The target is large ribosomal subunit protein uL11 from Akkermansia muciniphila.

Target sequence: MAKEITKIIKLQINAGAANPSPPVGPALGQAGVNIMAFCKEFNAATQKQAGDLLPTVITVYKDKSFSFITKQPPGSVLLKKAAGVASGSGEPNKKKVATLSKAKLMEVVNTKLPDLNTKDPERAARILAGQARQMGIEVEGM

Starting nanobody, numbered sequentially along the chain: DVQLVESGGGLVQPGGSLRLSCAASESIASWNNAAWYRQGPGEQRELVAVINSDGDTWYADSVKGRFTISRDNAKNMVYLLMSNLRPEDTAVYYCNRVYEEPWGQGTQVTVSS

Modelled complex:
């Protein structure tokens, strides 16, 4: 049963670290949402992503209940992590940075797929592989 | 318009205790959130403690283990029991539903040896 939506709140929240301080408290408190309930649910759902700042869309319903989704970090961030690329260096731009297996590429695809304009994993793989190559990351078997 | 009256502040020695009270002009039974804030000299107002309608609580790290927030819906009161007070707890204390205008006048707490 769909509940009546009264407000959509969009925030950037550190995974595992939501608390009643701004910006979470004011946004949810003004909407009448139980702030501690949100923080507990968000932190439980995102604790394995600690260190990530997650775009979060919070749907508030007429009865002051809520639901939320998190969006994944940018594809470039996920690809660097999967390839094991450390933070940037002063190395010349003419060198490749890393190599990414197809298996690891598909892990990024599965993570990012909900945020992409395609529902086809094979097309998503091509999009992300192209992005990786633009960053100097070679994708094996592609 | 909700009117909030904070009371119970005063001058206390380090290590002492105070119980702050907040009287609301309306029933608080429907409040999903109630909170205490404080504002020290030259500082911005900071969140100290939150209690929700289910009785769950949250405390700022600076006061955790020393302060206890509670609410009495039958009396329309929100309380803050402050124990083991330190000079850095000196501030004007305010209650609120969470970041909603208007604010009350607050109650001054001064911790001084």
């Amino acid at each position: 049963m769909a509940k009546e939506i009264t407000k959509i709140i969009k925030l950037q929240i550190n995974a595992g670290a939501a608390n009643p301080s701004p910006p979470v408290g004011p946004a949810l408190g003004q909407a009448g949402v139980n702030i501690m309930a949100f923080c507990k649910e968000f932190n439980a759902a995102t604790q394995k992503q600690a260190g990530d700042l997650l775009p979060t869309v919070i749907t508030v319903y007429k009865d002051k209940s809520f639901s939320f989704i998190t969006k994944q970090p940018p594809g470039s961030v996920l690809l660097k992590k999967a390839a094991g690329v450390a933070s940037g260096s002063g190395e010349p731009n003419k060198k490749k940075v890393a190599t990414l297996s197809k298996a690891k590429l598909m892990e990024v695809v599965n993570t990012k797929l909900p945020d992409l304009n395609t529902k086809d994993p094979e097309r998503a793989a091509r999009i992300l592989a192209g992005q990786a190559r633009q960053m100097g990351i070679e994708v094996e078997g592609m | 318009d909700v009117q909030l009256v904070e009371s119970g502040g005063g001058l206390v020695q380090p290590g002492g205790s105070l119980r702050l009270s907040c009287a609301a002009s309306e029933s608080i039974a429907s409040w999903n959130n109630a909170a205490w804030y404080r504002q020290g000299p030259g500082e911005q107002r900071e969140l100290v403690a939150v209690i929700n309608s289910d009785g769950d609580t949250w405390y700022a790290d600076s006061v955790k283990g020393r302060f206890t927030i509670s609410r009495d819906n039958a009396k329309n009161m929100v309380y803050l029991l402050m124990s083991n007070l330190r000079p850095e707890d000196t501030a004007v204390y305010y209650c609120n539903r969470v970041y909603e205008e208007p604010w009350g006048q607050g109650t001054q707490v001064t911790v001084s040896s």

All structures and binding outcomes here are computed predictions, and none has been checked by experiment.

The first step is E100R in the nanobody's CDR3, and it is predicted to bind much more tightly. The glutamate only grazes G29 and Q30 on a target helix, whereas the arginine packs against both, probably helped by its longer reach. Over in CDR2, the binder's S53 also picks up a hydrogen bond to target N34. This design becomes the parent, the one that further mutations are made on.

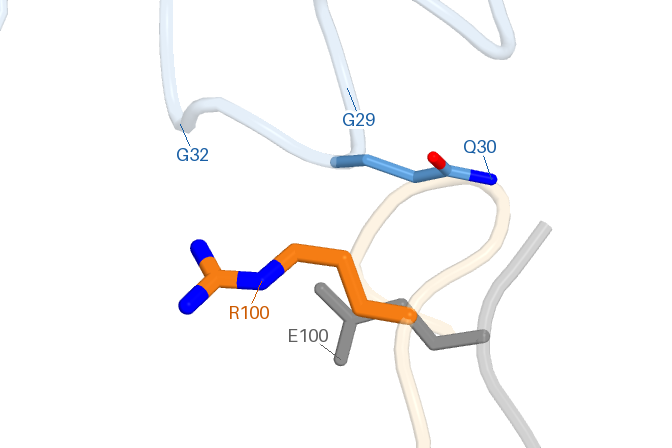
E100R beside target G29, Q30 and G32, with the old side chain in gray, the new one in orange and target residues in blue. Here and below, any dashes link polar atoms that lie close in one sampled model; the text goes by what most predictions agree on, which may be fewer bonds.

Next, N32S in CDR1 is paired with S53N in CDR2, and the modelled interaction gets weaker. Serine at binder position 32 keeps the hydrogen bond to the backbone of target G32 but no longer packs against target N34. Asparagine at 53 gives up the hydrogen bond to that same N34, and the binder's N52 loses its packing on target M36. This step alone cannot say which mutation is responsible.

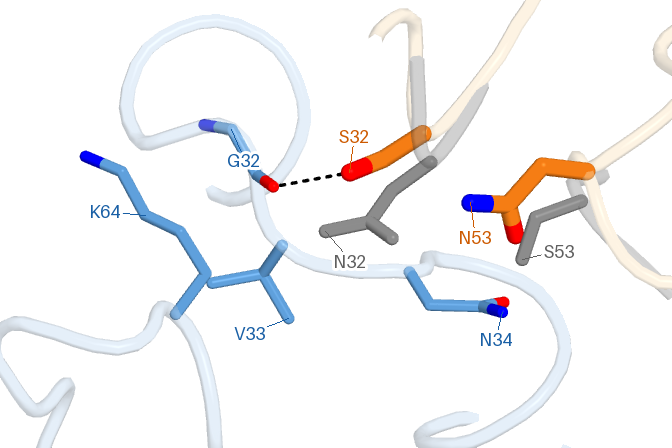
N32S and S53N with target G32, V33, N34 and K64.

N52Y, in CDR2, is predicted to weaken binding sharply. In the parent, this asparagine hydrogen-bonds to target N34 and lies against both N34 and M36. With tyrosine, the nanobody has no reliable placement on the target, so there are no new contacts to read. A plausible inference is that the ring is too large for a spot where a small polar group fits closely.

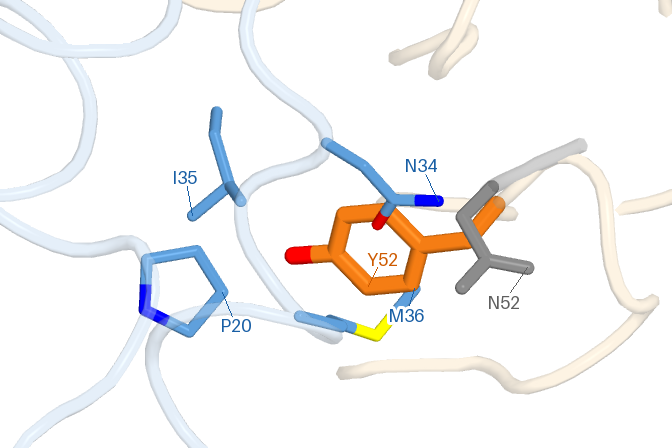
N52Y overlaid on the parent's pose, with target P20, N34, I35 and M36.

Combining N32R in CDR1 with R100A in CDR3 also makes the modelled interaction much weaker. The pair replaces the asparagine that holds target G32 and N34, and cuts away the side chain that covers G29 and Q30. No convincing complex emerges, and either mutation could be the cause.

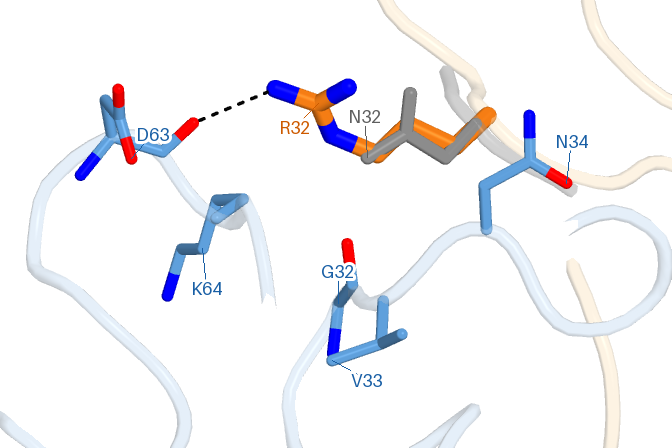
N32R near target G32, V33, N34, D63 and K64.

With S53A, predicted binding is essentially unchanged. Removing the hydroxyl costs the hydrogen bond to target N34, and the alanine makes only a glancing contact there. That bond apparently adds little, which suggests it was not the main source of the gain from E100R. The parent stays as it is.

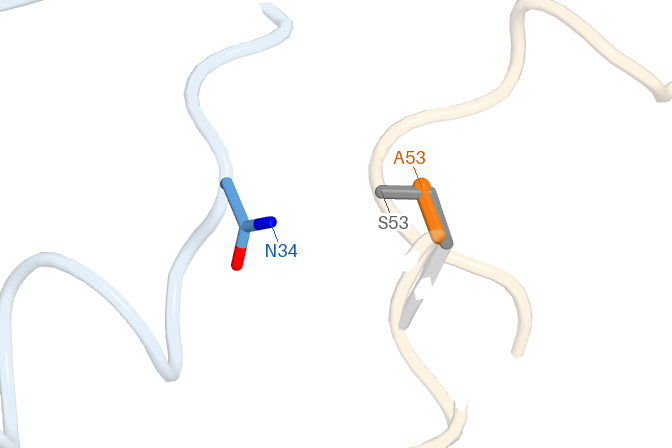
S53A next to target N34.

V98Y in CDR3 is predicted to bind far more weakly. The valine rests against target G25, G29 and I35. Tyrosine keeps all three contacts and adds a hydrogen bond to the backbone of target P20, while the binder's S53 loses its bond to N34. That small loss hardly explains the result. Since glycines leave the target's helix backbone exposed here, a big ring may hold the rest of the binder slightly out of position.

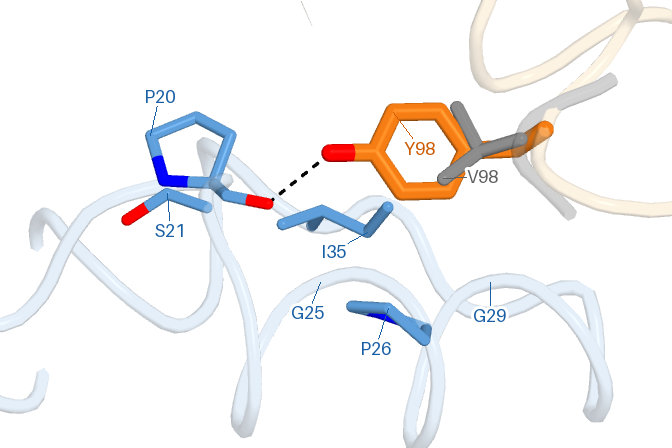
V98Y among target P20, S21, G25, P26, G29 and I35.

S53N on its own leaves the modelled interaction about where it was. The asparagine makes no lasting contact with the target, so once again the hydrogen bond to N34 looks dispensable. This also points to N32S as the likely source of the earlier pair's decline, perhaps through its lost packing on target N34.

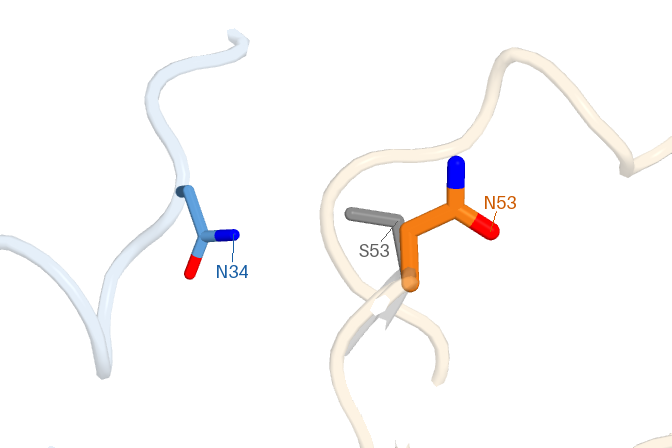
S53N next to target N34.

The following step, V98G, is predicted to strengthen binding. The valine's packing on target G25, G29 and I35 disappears, and the glycine just brushes G29 and Q30, so the contacts do not account for the gain. Removing the side chain may let CDR3 settle more comfortably against the helix, which would fit the tyrosine result too. The new parent carries E100R and V98G.

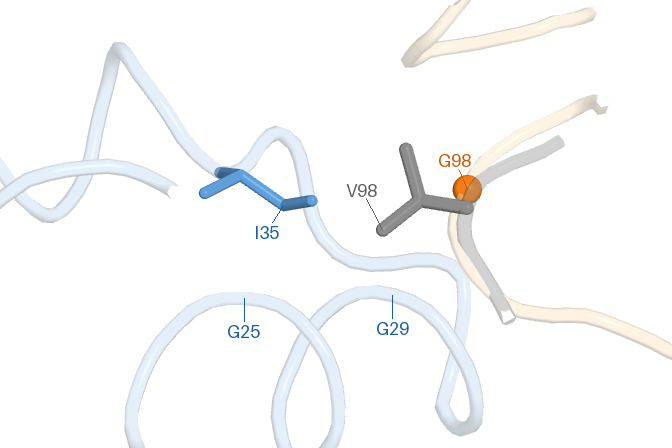
V98G with target G25, G29 and I35.

When N32D in CDR1 and N52Q in CDR2 go in together, the design is predicted to bind much more weakly. In the parent, both asparagines lie against target N34, with binder N32 also bonding to the G32 backbone and binder N52 touching M36. The variant finds no dependable binding position. Aspartate lacks the amide's hydrogen-bond donor and glutamine is a carbon longer, so either could disturb the fit despite looking conservative.

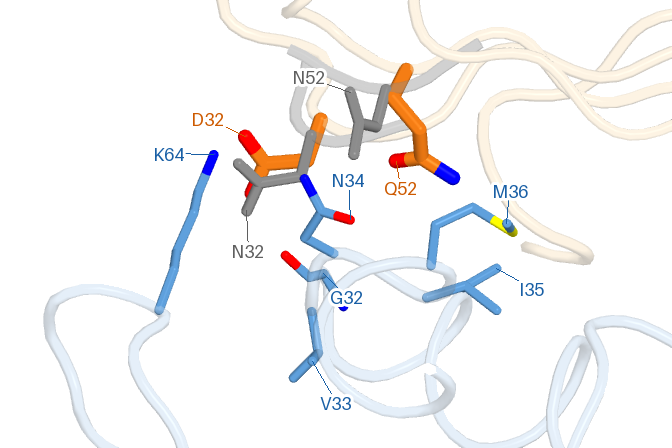
N52Q and N32D with target G32, V33, N34, I35, M36 and K64.

W58V in CDR2 plus R100Y in CDR3 is predicted to weaken binding severely. The tryptophan offers a broad nonpolar face to target P20 and M36, which valine is probably too small to replace, and the arginine covers G29 and Q30. With both swapped, the way the nanobody docks becomes uncertain, and their effects cannot be separated.

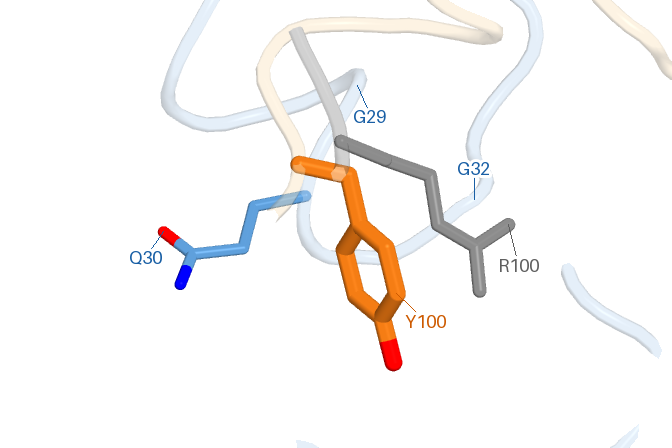
R100Y beside target G29, Q30 and G32.

R100F is a single mutation, and the modelled interaction gets much weaker. Phenylalanine still packs on target Q30 but loses G29, and a new contact between the binder's Y99 and Q30 does not compensate. Taken with the starting glutamate, this suggests the site suits a long, flexible, positively charged side chain better than a rigid ring or an acid.

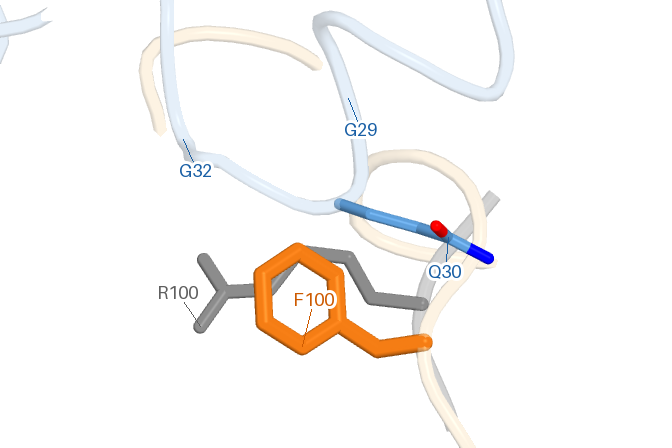
R100F beside target G29, Q30 and G32.

Two CDR2 mutations, V50I and N52D, together give a design that is predicted to bind more tightly. Valine at 50 touches only target P20, while isoleucine, one carbon larger, also reaches the nonpolar I35 and M36. Aspartate at 52 keeps the packing on target N34 and M36 and forms a hydrogen bond to N34 that the current parent's asparagine lacks. The binder's D56 also gains packing against target K40. Either mutation could be helping, and both join E100R and V98G in the parent.

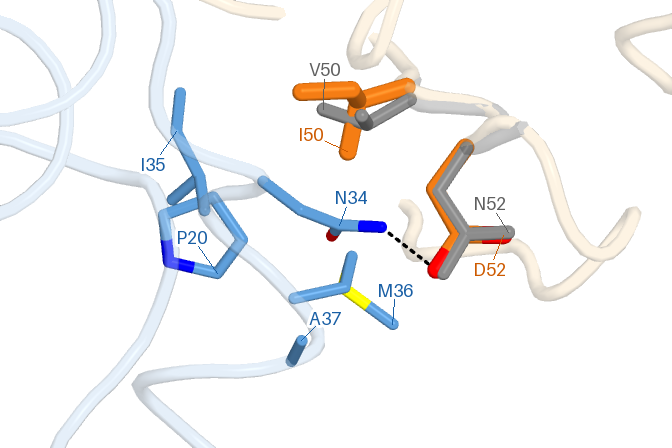
N52D and V50I with target P20, N34, I35, M36 and A37.

For N33L in CDR1 with D52S in CDR2, predicted binding is far weaker. The binder's N33 hydrogen-bonds to the backbone of target V33 and I35, which a leucine side chain cannot do. Serine at 52 has less reach toward target N34 and M36 than aspartate. No trustworthy arrangement of the two proteins is found, so both explanations remain guesses.

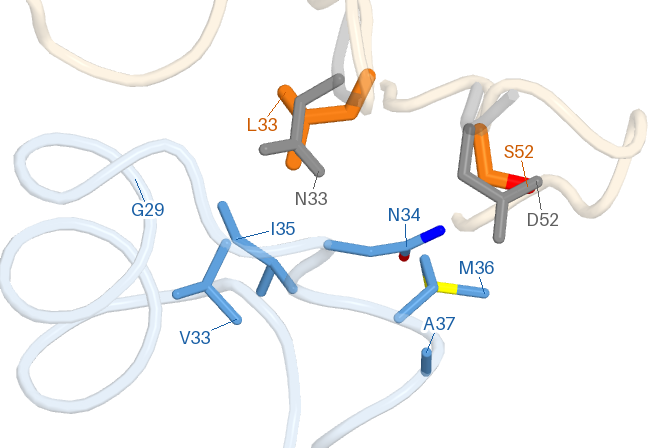
N33L and D52S overlaid on the parent's pose, with target G29, V33, N34, I35, M36 and A37.

D52E together with S53A is predicted to weaken binding. The longer glutamate trades the hydrogen bond with target N34 for bonds to the backbone of I35 and M36, and the alanine has no stable target contact. Binder G98 gains a backbone-to-backbone bond with target Q30, but binder I50 loses M36 and D56 loses its packing on K40. Because S53A was neutral in an earlier parent, the extra length at 52 is the likelier cause, though it is not tested alone.

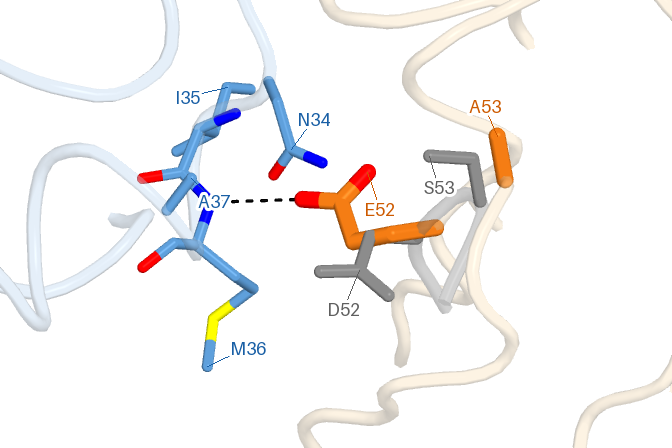
D52E and S53A with target N34, I35, M36 and A37.

With G98Y, the modelled interaction gets far weaker. The ring packs on target G25, P26, G29 and I35 and hydrogen-bonds to the P20 backbone, much more than the glycine does. However, the binder's Y99 loses its own bond to that backbone, W58 comes off target M36, and D56 loses its packing on K40. The tyrosine seems to make its contacts at the expense of the rest of the interface, consistent with position 98 needing to stay small.

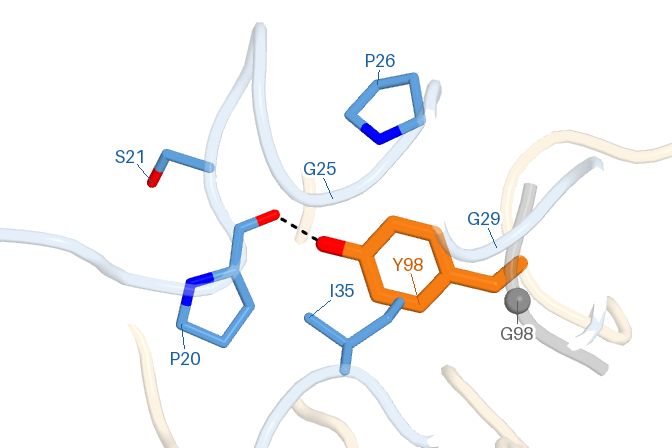
G98Y among target P20, S21, G25, P26, G29 and I35.

D52T is predicted to bind much more weakly. Threonine still packs on target N34 and M36 but drops the hydrogen bond to N34, which the binder's D54 now makes. Binder D56 also loses packing on target K40, and Y99 on I35. Asparagine was tolerated without that bond, so threonine's branched shape may matter as well. The parent is kept.

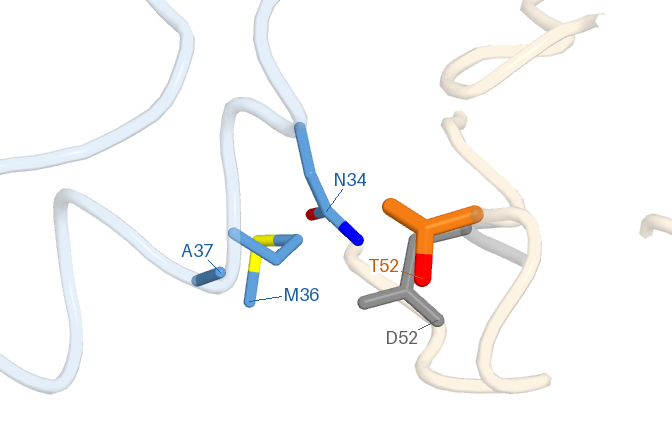
D52T with target N34, M36 and A37.

The best design overall carries V50I, N52D, V98G and E100R. It is predicted to bind much more tightly than the starting nanobody, and its interface is modelled with confidence.

Final sequence: DVQLVESGGGLVQPGGSLRLSCAASESIASWNNAAWYRQGPGEQRELVAIIDSDGDTWYADSVKGRFTISRDNAKNMVYLLMSNLRPEDTAVYYCNRGYREPWGQGTQVTVSS

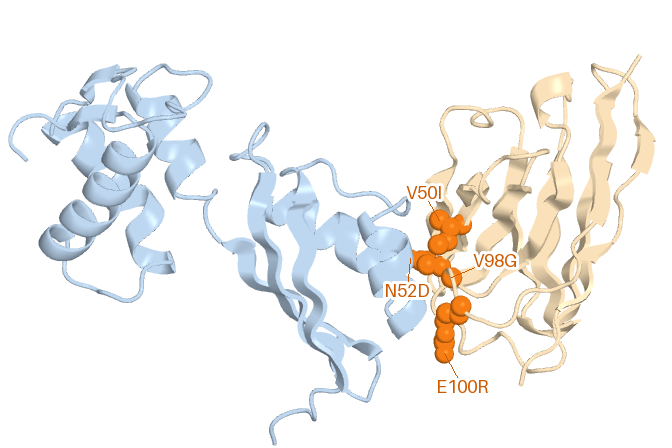
The whole final complex, with the target in pale blue, the binder in pale orange and the side chains that differ from the start as orange spheres.

For this target, the predictions favor nonpolar cover for its P20, I35 and M36, supplied between them by the binder's L47, I50 and W58. Along the target's G32 to I35 stretch, they favor compact polar side chains: binder N32 and N33 bond to the backbone, and D52 bonds to N34. Binder D56 adds a salt bridge to target K40. Against the helix spanning target G25 to Q30, the preferred CDR3 has glycine at 98, tyrosine at 99 packing on G25 and P26 and bonding to the P20 backbone, and arginine at 100 over G29 and Q30. Some of these assignments rest on contacts alone, since L47, D56 and Y99 are never mutated, and N33 and W58 change only in pairs.

The predictions disfavor tyrosine at binder position 98, tyrosine or threonine at 52, phenylalanine or glutamate at 100, and probably glutamate at 52 and serine at 32. Position 53 accepts serine, alanine or asparagine about equally. Extra contacts from one side chain are a poor guide on this surface, so check what its neighbours lose in exchange.